Mutating a nanobody against Complexin-2

The target was Complexin-2 from Bacillota, or possibly one domain of it: MEYKYNPEDYEEVLCEYMTAFYRAYEEKNRLYMSAEMQHLYAETKYAMKEGDITTADREEMLMYFGGLIDD

The starting nanobody was: QVQLQESGGGLVQPGGSLRLSCAASGFTLSSYSGYWVRQAPEKGLEWVSTINPRGGNTYYKDSVKGRFTVSRDNAKNTLYLQMNSLKPEDAAQYYCAARSTSGGDYTDYRGQGTQVTVSS

The predicted pose of the binder on its target:
């Protein structure tokens, strides 16, 4: 399975929510994909404010995960 | 026997408050993320709120942010949803769920739910 973002490349909280998103995606569970997407919105914003990722990185990540929800 | 039991629903006027409880039995809730979801008549399930296992991170659907507060008491094996400033659009059957943050095993249990009715 090849995903654009490897959760292990990121700090513990982002790693957890990317992992949870991919599990919901593989389960075809749209309810939990939407929940995990909201977790990612919040935590990528925090990571951006901490300087761990750029604004451009965050936008690209959100487009990628949002695209998985849309199939 | 693994069970989640929701309670605390009822009839309330717009602007009112309710506190929902979700008691877990047969497993230890502290290892799980807690979720609140809801379903209005003739609509699909909608995510409302999440709390992480330790309780330090909470997340909300935009339309309830600032009005609802999710919490947990791991010693009582219970999740809570404090709902303030209730609106007619919040009326729904509310369910809690628990999902493991470890390994490949999930517990995606929902009880029968508890009804929240908001009437003017």

All structures and outcomes described here were predicted by computation, and none was measured experimentally.

In the first step, the Y35R variant was predicted to bind far more weakly than the starting design. The binder's Y35, in CDR1, had rested against target Y32 and A35 and hydrogen-bonded to E36. Arginine might have seemed a good partner for that glutamate, but the variant could not be placed reliably on the target.

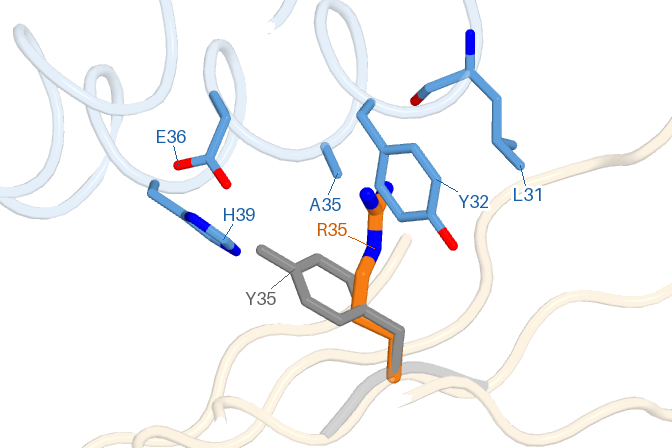
Y35R is overlaid on the earlier pose, with the old side chain gray, the new one orange and target L31, Y32, A35, E36 and H39 blue. Dashes in these pictures mark polar contacts in a single prediction; the text follows the consensus of the predictions, so the two can differ.

For T101Q, in CDR3, the computed verdict was neutral. Threonine had only grazed target E16, and the longer glutamine did little more, brushing E16 and A20. The starting design remained the running best.

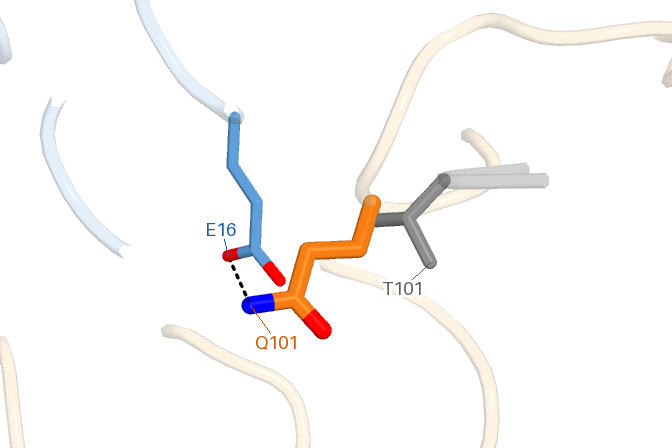
T101Q is shown beside target E16.

Predicted binding improved with G55R, in CDR2. Glycine had made no lasting contact, whereas arginine lay against target V13. Nearby, binder R54 gained salt bridges to target E12 and E16, and binder N52 a hydrogen bond to target Y17, although binder Y106 left target E27. The benefit may therefore have come from the loop as a whole. This variant became the running best.

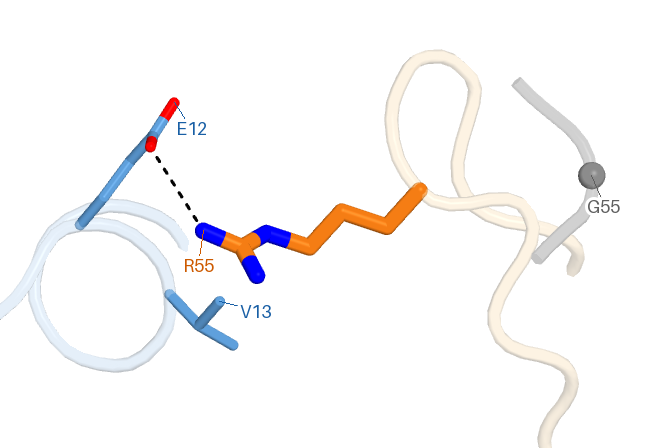
G55R is shown near target E12 and V13, with the old binder overlaid on the new pose.

Y35W greatly weakened modelled binding. Tryptophan kept the contacts with target Y32, A35 and H39 but lost tyrosine's hydrogen bond to E36. The pose shifted, and binder R99 exchanged its salt bridge with target E27 for one with E36. An aromatic ring alone was apparently insufficient, and tyrosine's size or hydroxyl also mattered.

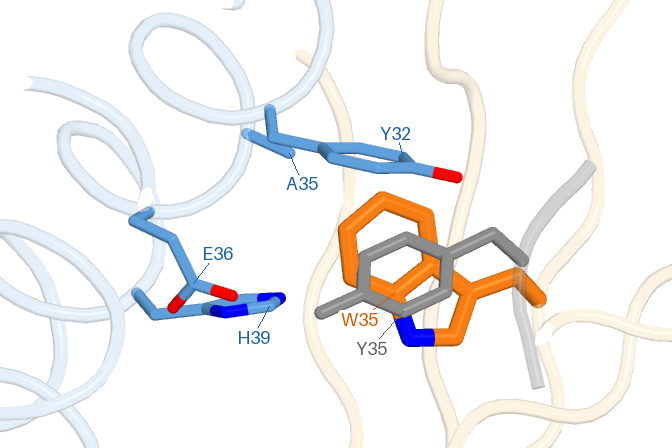
Y35W is shown among target Y32, A35, E36 and H39.

N52E, in CDR2, was a large loss for predicted binding. Asparagine had hydrogen-bonded to target E16 and Y17, while glutamate merely leaned on Y17. A longer, negative side chain was probably unwelcome beside E16, and a new salt bridge from binder R55 to target E43 did not compensate.

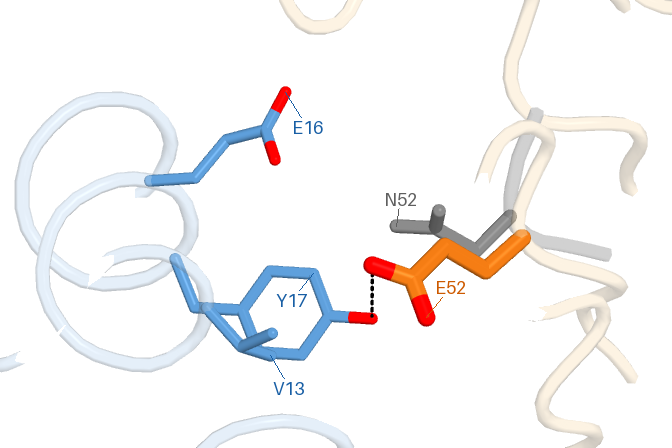
N52E is shown with target V13, E16 and Y17.

In the N57Y/R99L variant, computed binding was far weaker than in the running best. In CDR2, tyrosine replaced asparagine's hydrogen bond to target E43 with simple packing. In CDR3, leucine gave up arginine's salt bridge to target E27 and most of its contact with Y32. Binder R54 also lost its bridge to target E16. Losing partners for these glutamates plausibly hurt, but neither mutation could be blamed alone.

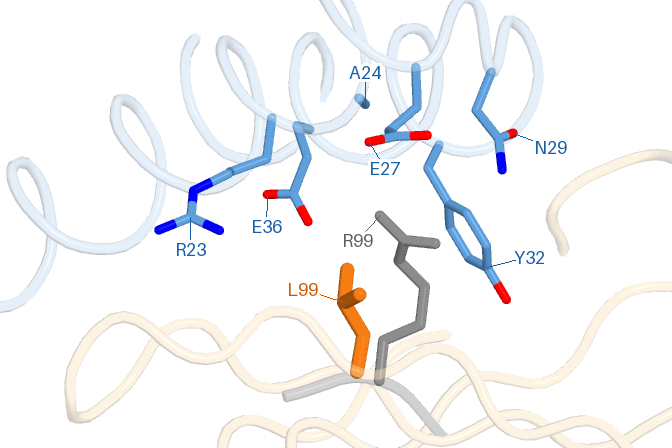
R99L is shown with target R23, A24, E27, N29, Y32 and E36.

For R55N, the predicted verdict was neutral. Asparagine only skimmed target V13, where arginine had packed, and binder Y106 regained target E27. The earlier advantage over glycine thus seemed not to require a positive charge. The running best kept R55.

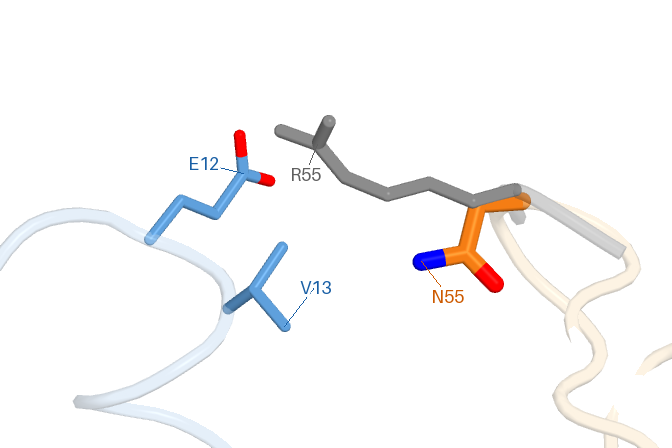
R55N is shown near target E12 and V13.

Modelled binding was impaired in the N57G/T101I variant. Glycine abandoned the hydrogen bond to target E43. Isoleucine still touched target E16 but lacked the hydroxyl through which threonine now bonded to it, and lost the contact with A20. Either missing bond might have outweighed the new contacts of binder R55 with target E43 and Y46.

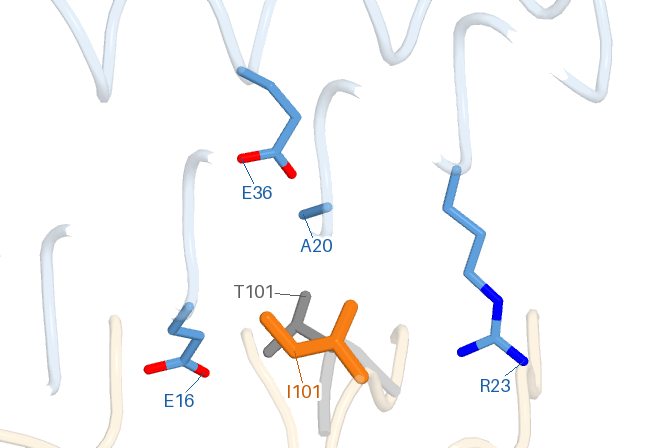
T101I is shown with target E16, A20, R23 and E36.

Y59I, in CDR2, sharply weakened predicted binding. Tyrosine had spanned target Y17, H39, A42 and E43, hydrogen-bonding to Y17 and E43. Isoleucine reached Q38, H39 and A42 but made neither bond, and binder N57 also lost its bond to target E43. The site appeared to need a long ring with a polar tip.

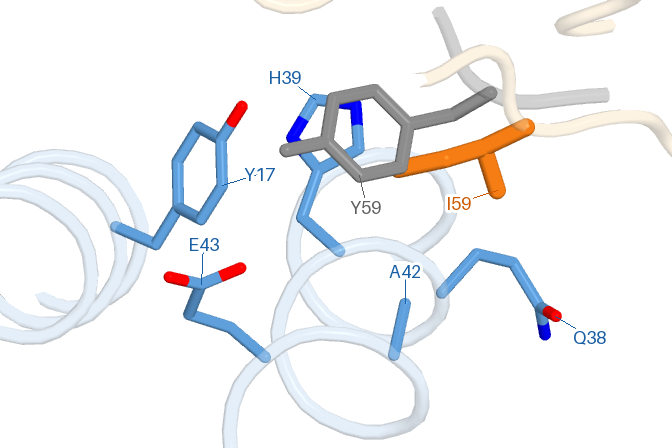
Y59I is shown among target Y17, Q38, H39, A42 and E43.

D108S, in CDR3, was a gain for computed binding. Aspartate had scarcely reached target R23, and serine made no persistent contact, but binder D105 gained a backbone hydrogen bond with that arginine. Removing a negative charge may have suited this acidic target or let the loop settle differently. D108S joined G55R in the running best.

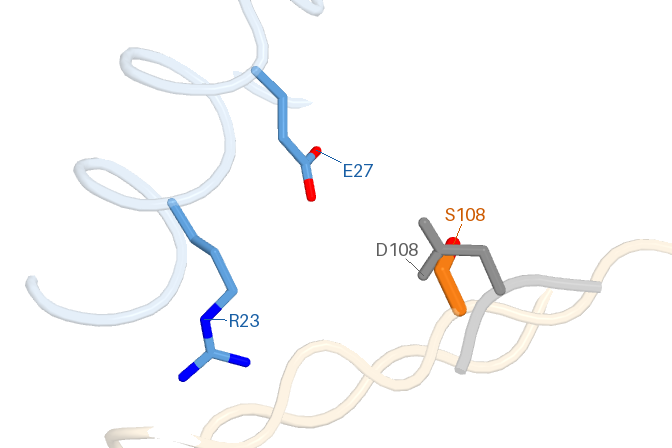
D108S is shown near target R23 and E27.

In the N57R/G103P variant, predicted binding was stronger than in the running best. Arginine replaced a hydrogen bond to target E43 with a salt bridge and lay along E43 and Y46. Proline, in CDR3, settled against target T19, which glycine had hardly touched, and may have stiffened the loop. Target Y17 lost its hydrogen bond to binder Y59 but gained one to binder S33. Both mutations were carried forward, their separate contributions unknown.

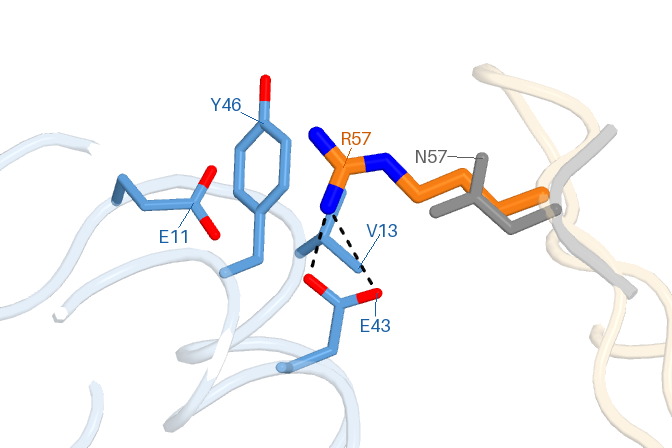
N57R is shown with target E11, V13, E43 and Y46.

For A97V, at the base of CDR3, the modelled verdict was neutral. Alanine and valine each made only glancing contact with target Y32, so the added bulk apparently found nothing to fill. The running best kept A97.

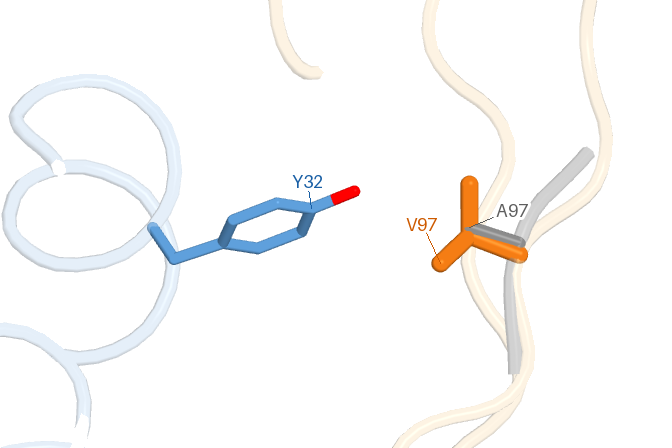
A97V is shown beside target Y32.

Computed binding was severely impaired in the N52R/R55S variant. R52 formed a salt bridge to target E16 and touched V13 and Y17, but asparagine's hydrogen bonds disappeared. Serine surrendered the salt bridge to target E12 and the contact with V13 that binder R55 had made. Crowding at position 52 was a possible cause, though the mutations were not separated.

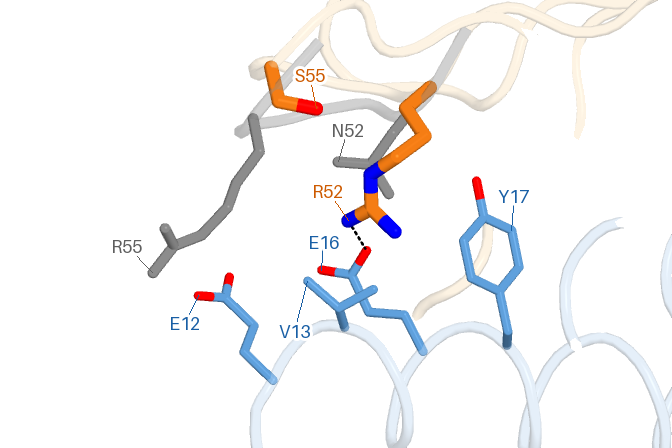
N52R/R55S is shown with target E12, V13, E16 and Y17.

N52G left predicted binding essentially unchanged. Glycine lost the hydrogen bonds to target E16 and Y17, and binder S33 also lost its bond to target Y17. These bonds were apparently dispensable here, suggesting that bulk or charge had been the trouble with larger replacements. The running best kept N52.

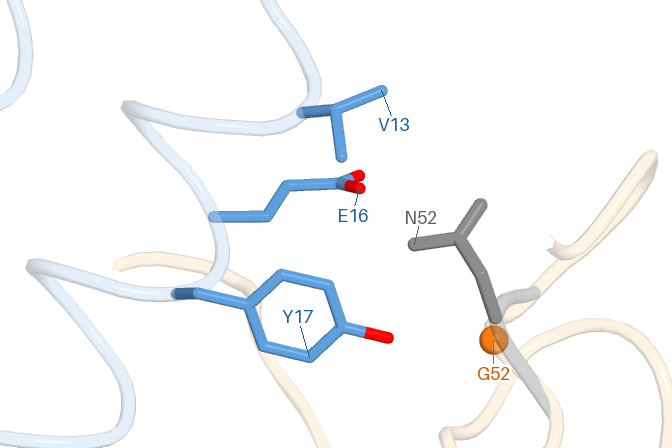
N52G is shown with target V13, E16 and Y17.

Y59L was a large loss for modelled binding. Leucine retained only target H39, giving up tyrosine's contacts with Y17, A42 and E43, including the hydrogen bond to E43. As with isoleucine, hydrophobicity seemed a poor substitute for the ring and its hydroxyl.

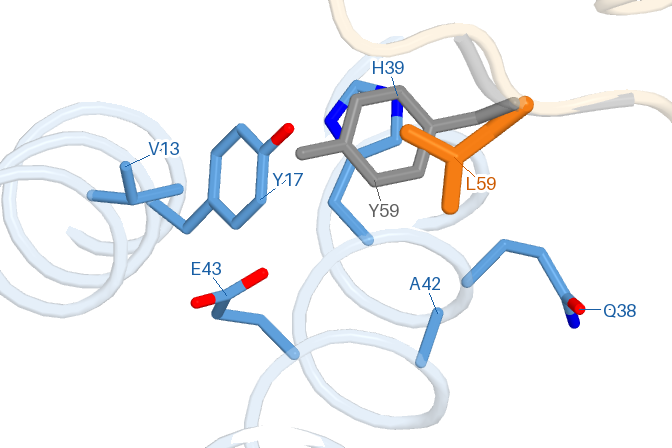
Y59L is shown among target V13, Y17, Q38, H39, A42 and E43.

In the S100E variant, predicted binding was weaker than in the running best. This CDR3 serine had shared a backbone hydrogen bond with target R23, whereas glutamate barely reached that arginine and formed no salt bridge. The added negative charge probably went uncompensated near an acidic surface.

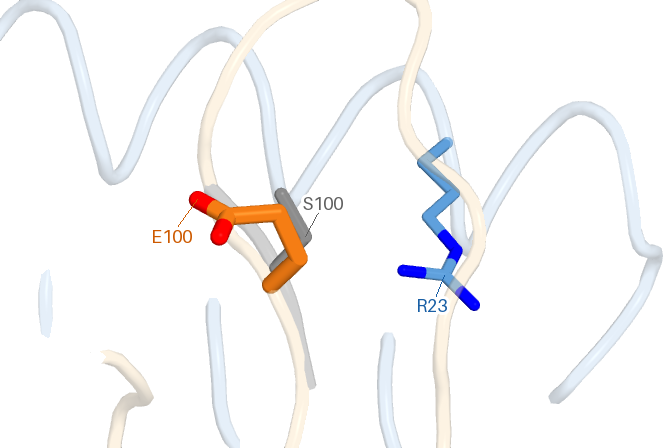
S100E is shown beside target R23.

For Y59K/R99N, the computed verdict was strongly unfavorable. The pair removed tyrosine's broad contact with target Y17, H39, A42 and E43, together with arginine's hold on target E27 and Y32. No dependable pose emerged, so the new side chains could not be assessed.

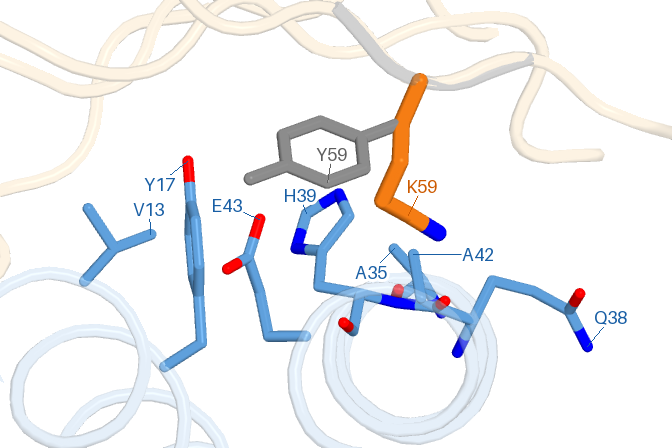
Y59K is overlaid on the earlier pose, with target V13, Y17, A35, Q38, H39, A42 and E43.

Predicted binding was badly impaired in the N52V/R57Y variant. Valine still touched target Y17 but could not reproduce asparagine's hydrogen bonds, while tyrosine lost arginine's salt bridge to target E43 and its packing against Y46. Since glycine had been tolerated at position 52, valine's branched shape or the loss of R57 seemed a likelier cause than the missing hydrogen bonds.

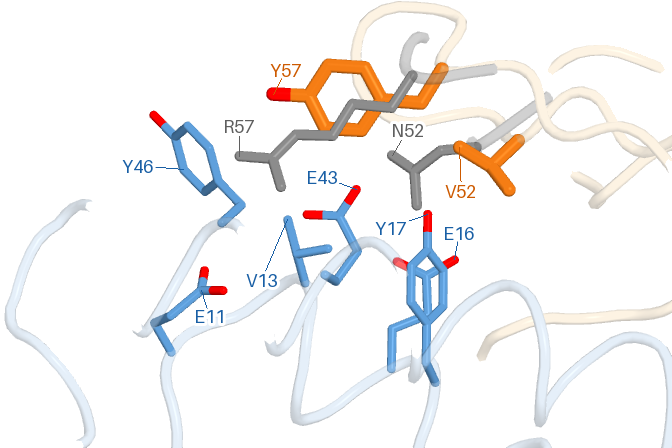
N52V/R57Y is shown with target E11, V13, E16, Y17, E43 and Y46.

S33A, in CDR1, greatly weakened modelled binding. Without the hydroxyl, the hydrogen bond to target Y17 vanished, and binder Y35, N52 and T101 lost interactions with target E36, E16 and Y17, respectively. Yet N52G had shed most of the same interactions harmlessly, so the contacts did not fully explain the drop.

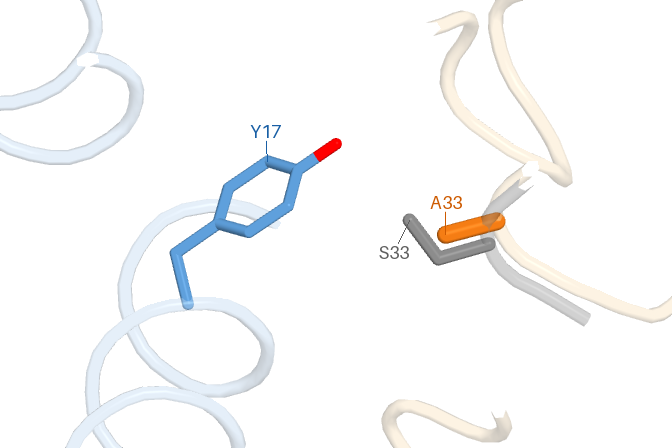
S33A is shown beside target Y17.

The best design overall carried G55R/N57R/G103P/D108S and was predicted, with a confidently modelled interface, to bind far better than the start.

Its sequence was: QVQLQESGGGLVQPGGSLRLSCAASGFTLSSYSGYWVRQAPEKGLEWVSTINPRRGRTYYKDSVKGRFTVSRDNAKNTLYLQMNSLKPEDAAQYYCAARSTSPGDYTSYRGQGTQVTVSS

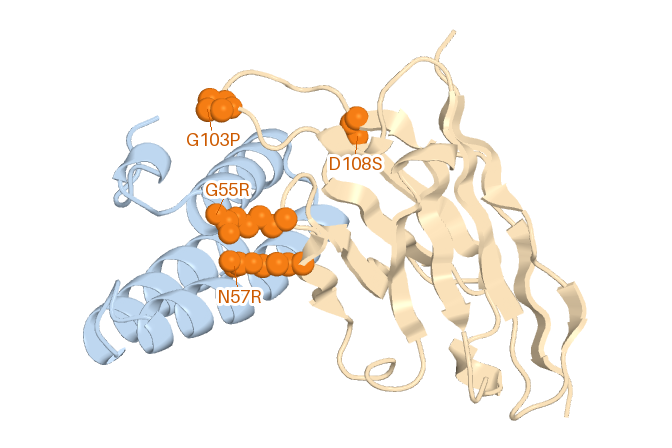
The final complex is shown with the target pale blue, the binder pale orange and the mutated side chains as orange spheres.

Taken together, the predictions favored a binder anchored on the target's helices by tyrosines, with Y35 against target Y32, E36 and H39, and Y59 against target Y17, H39, A42 and E43. Binder V37, L45, W47 and T50, never varied, covered target L31, A35, Q38 and H39. Around this core, the best design paired arginines with glutamates: binder R54 and R55 at the target's E12 and E16 patch, binder R57 at target E43, and binder R99 at target E27, although asparagine had served equally at position 55.

The predictions also favored serine at binder position 33, asparagine or glycine at 52, and a CDR3 that held target R23 through backbone hydrogen bonds, with its P103 against target T19. They argued against replacing either anchoring tyrosine, placing acidic residues at binder positions 52, 100 or 108, and, less certainly because the mutations came in pairs, removing R57 or R99 or putting arginine or valine at 52.